# Side chains at a minibinder interface with enamine/imine deaminase

The target is a bacterial enamine/imine deaminase.

Target sequence: MNSNHPVESPDAPKAIGPYSQAIECSPGRLLFLSGQIGINPVTGTVVTGGIEAETAQVLANLEAVLIAGGMAKWNVVKTTILLTDMADFGTVNQMYGEFFGEHRPARACFQVVALPKGALVEIEAIAAI

Starting binder sequence: SDDERADEIADKMKDWSFKELAKVYLALTKLFFALRLAKGGKPGARFIKKVFRRVEKKMRALQ

Predicted structure:
């Protein structure tokens, strides 16, 4: 049974994207997912095709790890999105929203100087049951 | 209709375990993004999303 639920305050800015102001959980189990970049697990290399291809691969990689932990994307309570160029935010945000659907983890997003292997995007997560 | 076809597909998995459904769920995620990114793939992506949501509903009921 998923007991995670959003917490909202009218005294803070409303969420303007596919995230919640906060997620409260009282977990039996926590899963801390290492950040994923767009490495194709078959080839071991960062996928070609730019930000859209890398984002798709990152989300698939996170989902594979969730499943290995006996969880799914609706158990994710927190994400952090790291970008090498904030101009990519709109594309990543749209694909992220498509992936999570009705689920809205707490989220941070910020630009960094570089990511491993020259990746354009990295996403880490925390999941709870 | 796409909803009828999605229902038919989901019905074939009605007795599947969480783990079996989870493997399909990951495959559907990959297919969704492949179609979303492909030229002319948006109608297929919309259809896969319908199947996806039905599998998700079954998985949540088993969790």
């Amino acid at each position: 049974m998923n007991s995670n639920h959003p917490v909202e305050s009218p005294d803070a800015p409303k969420a303007i994207g596919p995230y919640s102001q906060a997620i409260e959980c009282s977990p039996g189990r926590l899963l801390f997912l290492s950040g994923q970049i767009g490495i194709n697990p078959v080839t071991g290399t960062v996928v070609t095709g730019g930000i859209e291809a890398e984002t798709a691969q990152v989300l698939a990689n996170l989902e594979a790890v969730l499943i290995a932990g006996g969880m799914a994307k609706w158990n994710v309570v927190k994400t952090t999105i790291l970008l090498t160029d904030m101009a990519d935010f709109g594309t990543v945000n749209q694909m992220y929203g498509e992936f999570f659907g009705e689920h809205r983890p707490a989220r941070a997003c910020f630009q960094v100087v570089a990511l491993p292997k020259g990746a354009l995007v990295e996403i880490e997560a925390i999941a709870a049951i | 209709s796409d909803d009828e076809r999605a229902d038919e597909i989901a019905d074939k998995m009605k007795d599947w375990s969480f783990k079996e459904l989870a493997k399909v769920y990951l495959a559907l995620t990959k297919l969704f993004f492949a179609l979303r990114l492909a030229k002319g793939g948006k109608p297929g992506a919309r259809f896969i999303k319908k199947v996806f949501r039905r599998v998700e509903k079954k998985m949540r009921a088993l969790q």

All structures and binding outcomes here are computed predictions, not laboratory measurements.

## The binder's second helix and tail

Q: Could A22Q+Y25F+T29G+K30R boost the starting binder's predicted affinity? Binder A22 touches target I67, Y25 lies against target E63, K73 and W74, T29 hydrogen-bonds to target E63, and K30 meets target A60.

A: No, it likely reduces binding greatly, so the start remains the running best. No reliable binding position emerges. Phenylalanine lacks the hydroxyl for Y25's bond to target K73, and glycine lacks T29's, but no single swap can be blamed.

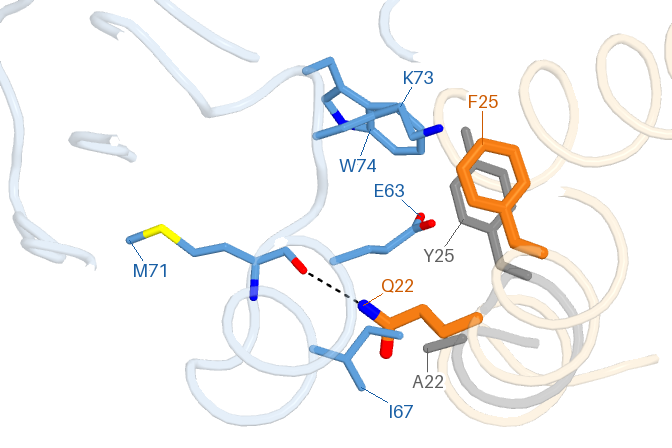
Binder swaps Y25F and A22Q, with old side chains gray, new ones orange, and target residues, including E63, I67, K73 and W74, blue. Only one of the repeated predictions is pictured each time, with dashes for its possible hydrogen bonds; the text goes by what most predictions agree on, which may be fewer bonds.

Q: Does L26S+L37K+R60L+Q63V raise, lower or preserve predicted binding? Binder L26 covers target A60, E63 and A64, L37 touches target E52, R60 leans on target W74, and Q63 hydrogen-bonds to target W74 and N75.

A: It lowers it sharply, leaving the binder's placement uncertain. Small, polar serine may cover the target's alanines poorly, though the other swaps could matter as much.

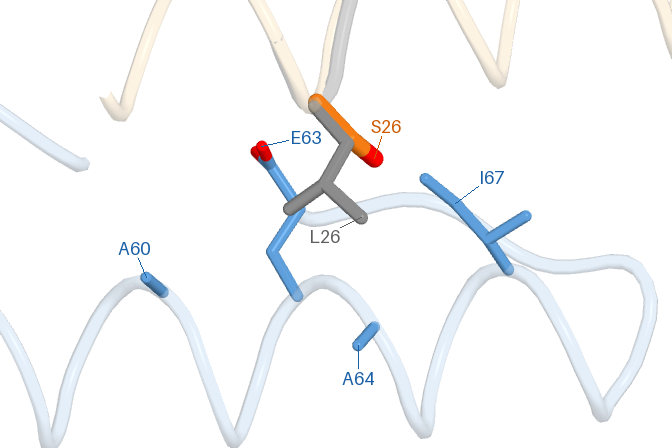
L26S, laid onto the earlier design's pose, beside target A60, E63, A64 and I67.

Q: Any binding penalty from A22V+R60W, at the binder's contacts with target I67 and W74, respectively?

A: Yes, a large predicted penalty, with no dependable complex to inspect. Greasier side chains need not fit better: branched valine is less comfortable in a helix than alanine, and rigid tryptophan may not settle where flexible arginine does.

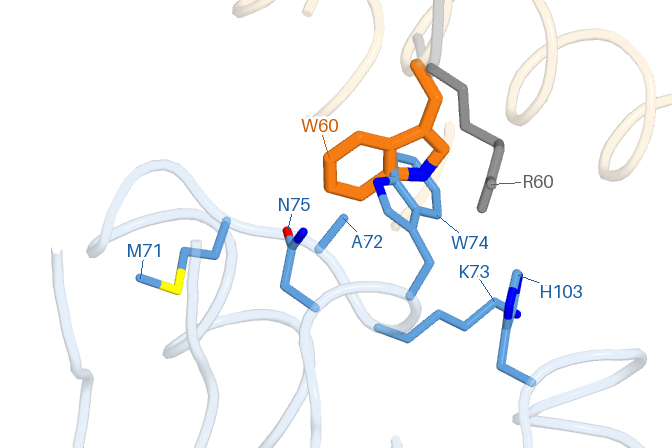
R60W, superimposed on the earlier pose, near target K73, W74, N75 and H103.

Q: If you try T29G+Q63Y, what do you anticipate? Binder T29 contacts target E63 and F99, while Q63 bonds to target W74 and N75.

A: A steep decline in predicted binding, and the variant cannot be placed with confidence. Glycine may loosen the helix as well as removing a hydrogen-bonding group, and tyrosine cannot reproduce glutamine's amide.

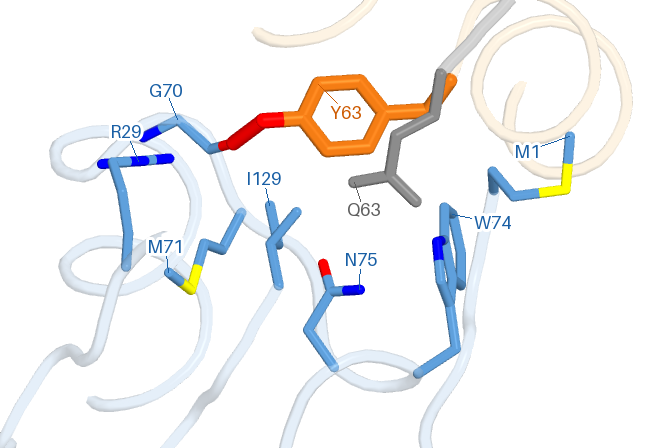
Q63Y among target residues including M1, W74, N75 and I129.

Q: Is the A22Y+F32N+F33I+R60S variant worse at binding than the running best? Binder A22, F32 and R60 touch target I67, E98 and W74, respectively, and F33 nestles among target A56, L59, M95 and F99.

A: Yes, it is predicted to be far worse, and its contacts are unclear. Isoleucine may fill F33's hydrophobic pocket poorly, although this step cannot isolate that effect.

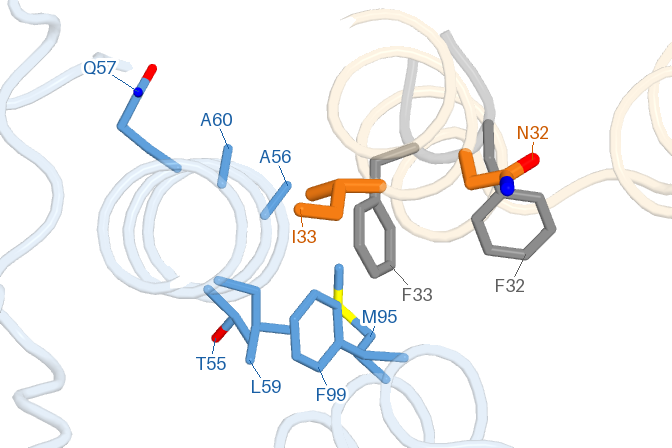
F33I and F32N, overlaid on the earlier pose, with target A56, L59, M95 and F99.

## Around target E98 and K73

Q: Could R36Y+F52W boost predicted affinity? Binder R36 forms salt bridges with target E52 and E98, and F52, on the third helix, rests against target K73.

A: Yes, it likely boosts binding, and both swaps enter the running best. Y36 gives up the salt bridges but hydrogen-bonds to target Q94 and lies against Q94 and E98. W52 meets target E98 and F99.

Binder F33 now also touches target E98, and binder K49 forms a salt bridge with it. These gains may outweigh the lost bridges and a new close approach between the positive charges of binder R53 and target K73.

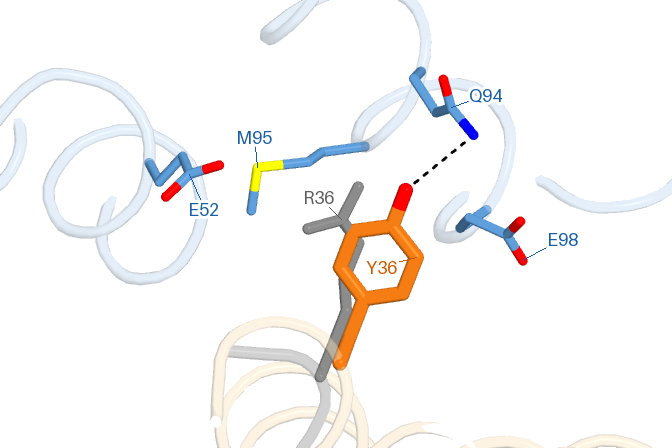
R36Y with target E52, Q94, M95 and E98.

Q: Does Y25S+W52Q raise, lower or preserve predicted binding? Binder Y25 spans target E63, K73 and W74, hydrogen-bonding to K73, while W52 covers target E98 and F99.

A: It raises it greatly, and both swaps carry forward. S25 hydrogen-bonds to target E63, while Q52 only grazes target E63 and K73. Binder E56 settles against target K73, and binder R53 no longer crowds that lysine. Binder K49 replaces R53 in bonding to the backbone of target E98.

Smaller polar side chains may suit this charged patch better than two bulky rings, though the swaps cannot be credited separately.

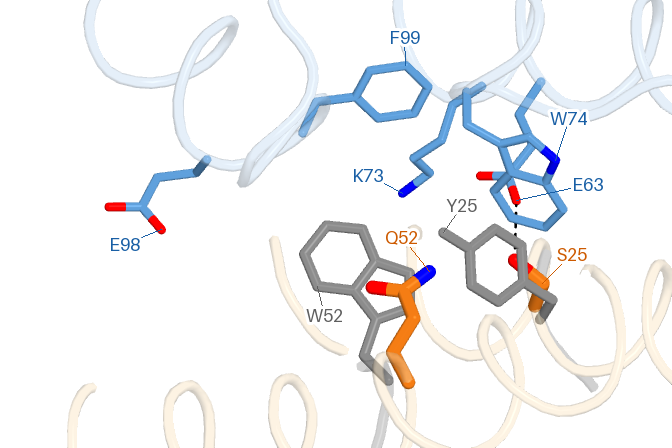
Y25S and W52Q with target E63, K73, W74, E98 and F99.

## Along the target's helices

Q: Any binding penalty from K30L+F33V? Binder K30 touches target A60, and F33 occupies the pocket of target A56, L59, M95 and F99.

A: Yes, a heavy one is predicted, and no trustworthy bound arrangement appears. Valine is hydrophobic but may be too short to replace the ring. Losing the lysine could also contribute.

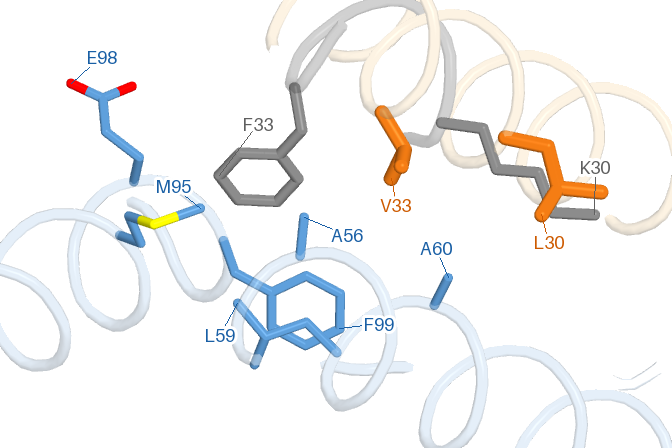
F33V and K30L near target A56, L59, A60, M95 and F99.

Q: What would you expect from A22E+L26V? Binder A22 meets target I67, and L26 lies across target A60, E63 and A64.

A: A large decline in predicted binding. E22 still touches target I67, but V26 keeps only target E63. Uncovering the target's alanines and putting a charge beside its isoleucine are both plausible costs.

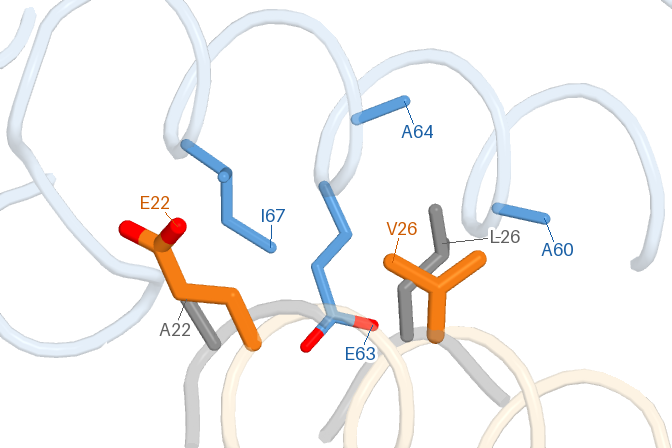
L26V and A22E facing target A60, E63, A64 and I67.

Q: Is L26Y+T29N+Y36F+Q63E worse at binding than the running best? Binder L26 covers target A60, E63 and A64. Hydrogen bonds link T29 to target E63, Y36 to target Q94, and Q63 to target W74 and N75.

A: Yes, it is modelled as worse. Y26 retains the alanines, but neither it nor N29 engages target E63. F36 loses the bond to target Q94, and the binder's new E63 holds target W74 but not N75. Binder K30 also leaves target A60. The thinner hydrogen bonding may explain the decline.

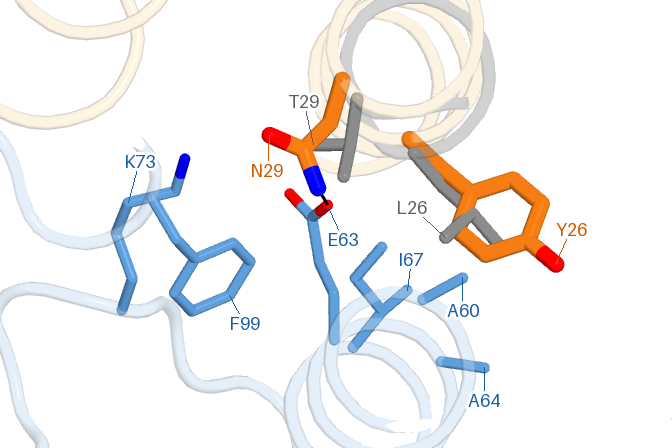
L26Y and T29N with target A60, E63, A64 and F99.

Q: Could D11E+Y36R+L37I+R46K strengthen predicted binding? Binder Y36 contacts target Q94 and E98, and L37 touches target E52 and M95. D11 and R46, on the first and third helices, have no lasting target contact.

A: Yes, it likely does, and the running best takes all four swaps. R36 regains its salt bridges to target E52 and E98, bonds to target Q94 and lies against target M95. I37 touches target E52, while E11 and K46 stay off the interface.

Arginine between two acids is an appealing explanation, but it is not tested alone. Its return also cautions against crediting tyrosine for the earlier gain.

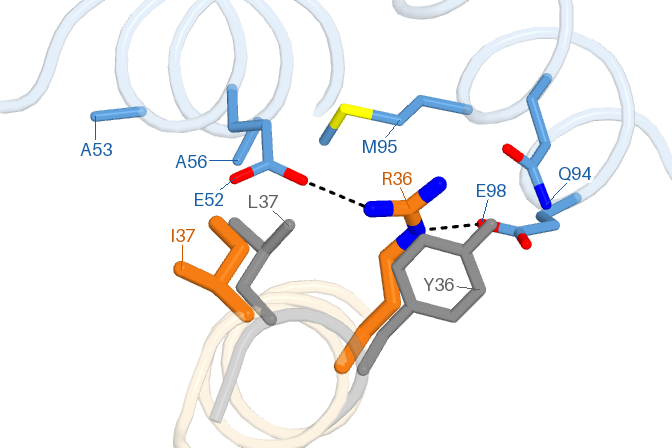
Y36R and L37I beside target E52, Q94, M95 and E98.

## Target W74 and the hydrophobic patches

Q: Does L26Y+F33V+E56W+R60L raise, lower or preserve predicted binding? Binder L26 covers target A60, E63, A64 and I67, and F33 fills its pocket. E56 forms a salt bridge with target K73 and, like R60, touches target W74.

A: It lowers it severely, with no convincing placement on the target. Shrinking the pocket residue and removing the salt bridge are both suspects, but the cause is unresolved.

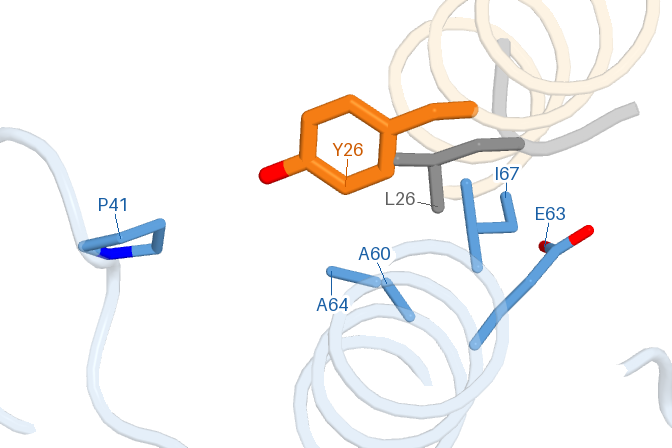
L26Y near target A60, E63, A64 and I67.

Q: Any binding penalty from S25T+Q63V? Binder S25 hydrogen-bonds to target E63. Q63 bonds to target W74 and N75 and, backbone to backbone, to target M1.

A: Yes, a predicted penalty. T25 only brushes target E63, and V63 scarcely reaches target M1. Threonine keeps a hydroxyl, but its extra methyl may spoil the geometry, and valine's side chain cannot hydrogen-bond.

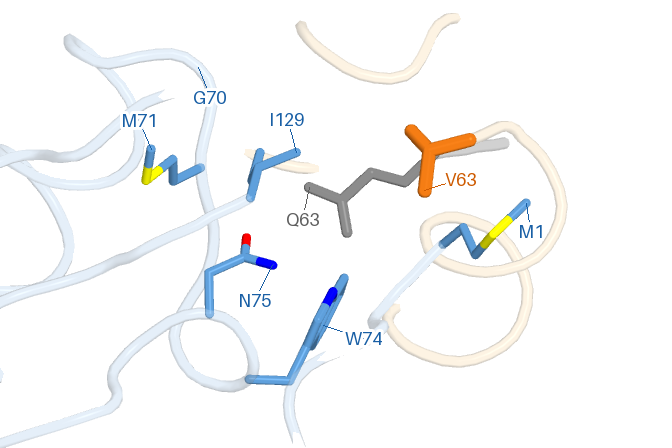
Q63V with target M1, W74, N75 and I129.

Q: If you try R60I+Q63V, what outcome do you anticipate? Binder R60 rests on target W74, and Q63 bonds to target M1, W74 and N75.

A: A decline in predicted binding. I60 still meets target W74, but V63 makes no stable contact. Together with the previous step, this suggests that the tail's hydrogen bonds matter, although neither step isolates Q63V.

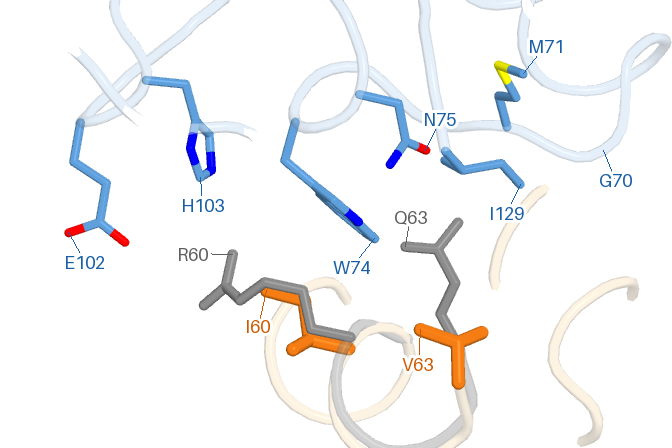
Q63V and R60I near target W74, N75, E102 and H103.

Q: Does F32N+E56M bind worse than the running best? Binder F32 lies against target E98, while E56 touches target W74 and pairs with the charge of target K73.

A: Yes, predicted binding is worse. N32 hardly reaches target E98, and M56 keeps the packing but loses the salt bridge. Binder T29 gains a hydrogen bond to target K73, and binder R36 shifts its packing from target E98 to Q94, apparently without making up the loss.

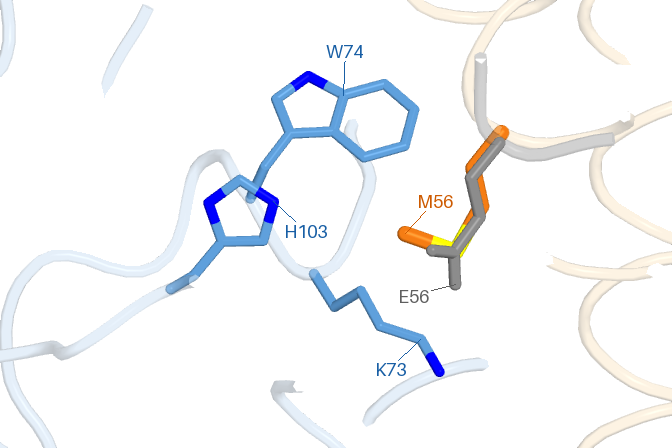
E56M beside target K73, W74 and H103.

Q: Could L26K+F33M boost predicted affinity? Binder L26 spans target A60, E63, A64 and I67, and F33 contacts target A56, L59, M95 and F99.

A: No, it likely reduces binding. K26 keeps only target A64 and I67, and M33 misses target M95. Binder R60 gains a bond to target H103, but binder K30 leaves target A60 and R36 loses its bond to target Q94. Flexible chains may cover these patches less completely than leucine and phenylalanine.

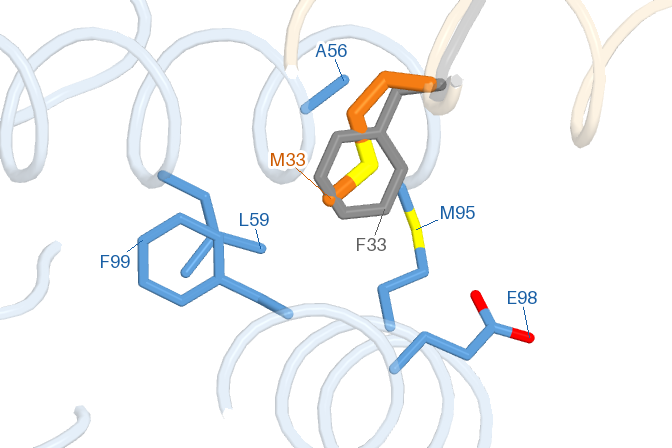
F33M with target A56, L59, M95, E98 and F99.

## The whole interface

The best design overall comes from the D11E+Y36R+L37I+R46K step and is predicted to bind far better than the start. Its net changes are D11E+Y25S+L37I+R46K+F52Q.

Final binder sequence: SDDERADEIAEKMKDWSFKELAKVSLALTKLFFALRIAKGGKPGAKFIKKVQRRVEKKMRALQ

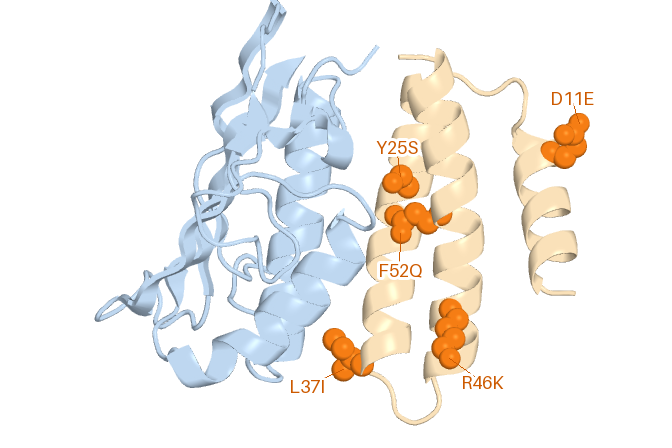
The final complex, with the target pale blue, the binder pale orange, and side chains that differ from the start as orange spheres.

Because every step combines swaps, preferences at single positions are inferences. On the binder's second helix, the predictions favor a fitted hydrophobic core: small A22 against target I67, L26 across target A60 and A64, and aromatic F33 among target A56, L59, M95 and F99.

Around that core, they favor polar partners: the hydroxyls of binder S25 and T29 for target E63, and positive R36 between target E52 and E98, with F32's ring alongside. Further along the binder, they favor glutamine at 52 together with serine at 25, acidic E56 for target K73, the long chains of M59 and R60 against target W74, and Q63's amide for target W74 and N75.

The predictions disfavor combinations that enlarge binder A22, replace L26 or F33, put glycine at 29, remove the charge at 56, or strip the tail of its hydrogen bonds. Added bulk or hydrophobicity is no dependable route to better predicted binding, so match each side chain's shape and charge to the patch it faces.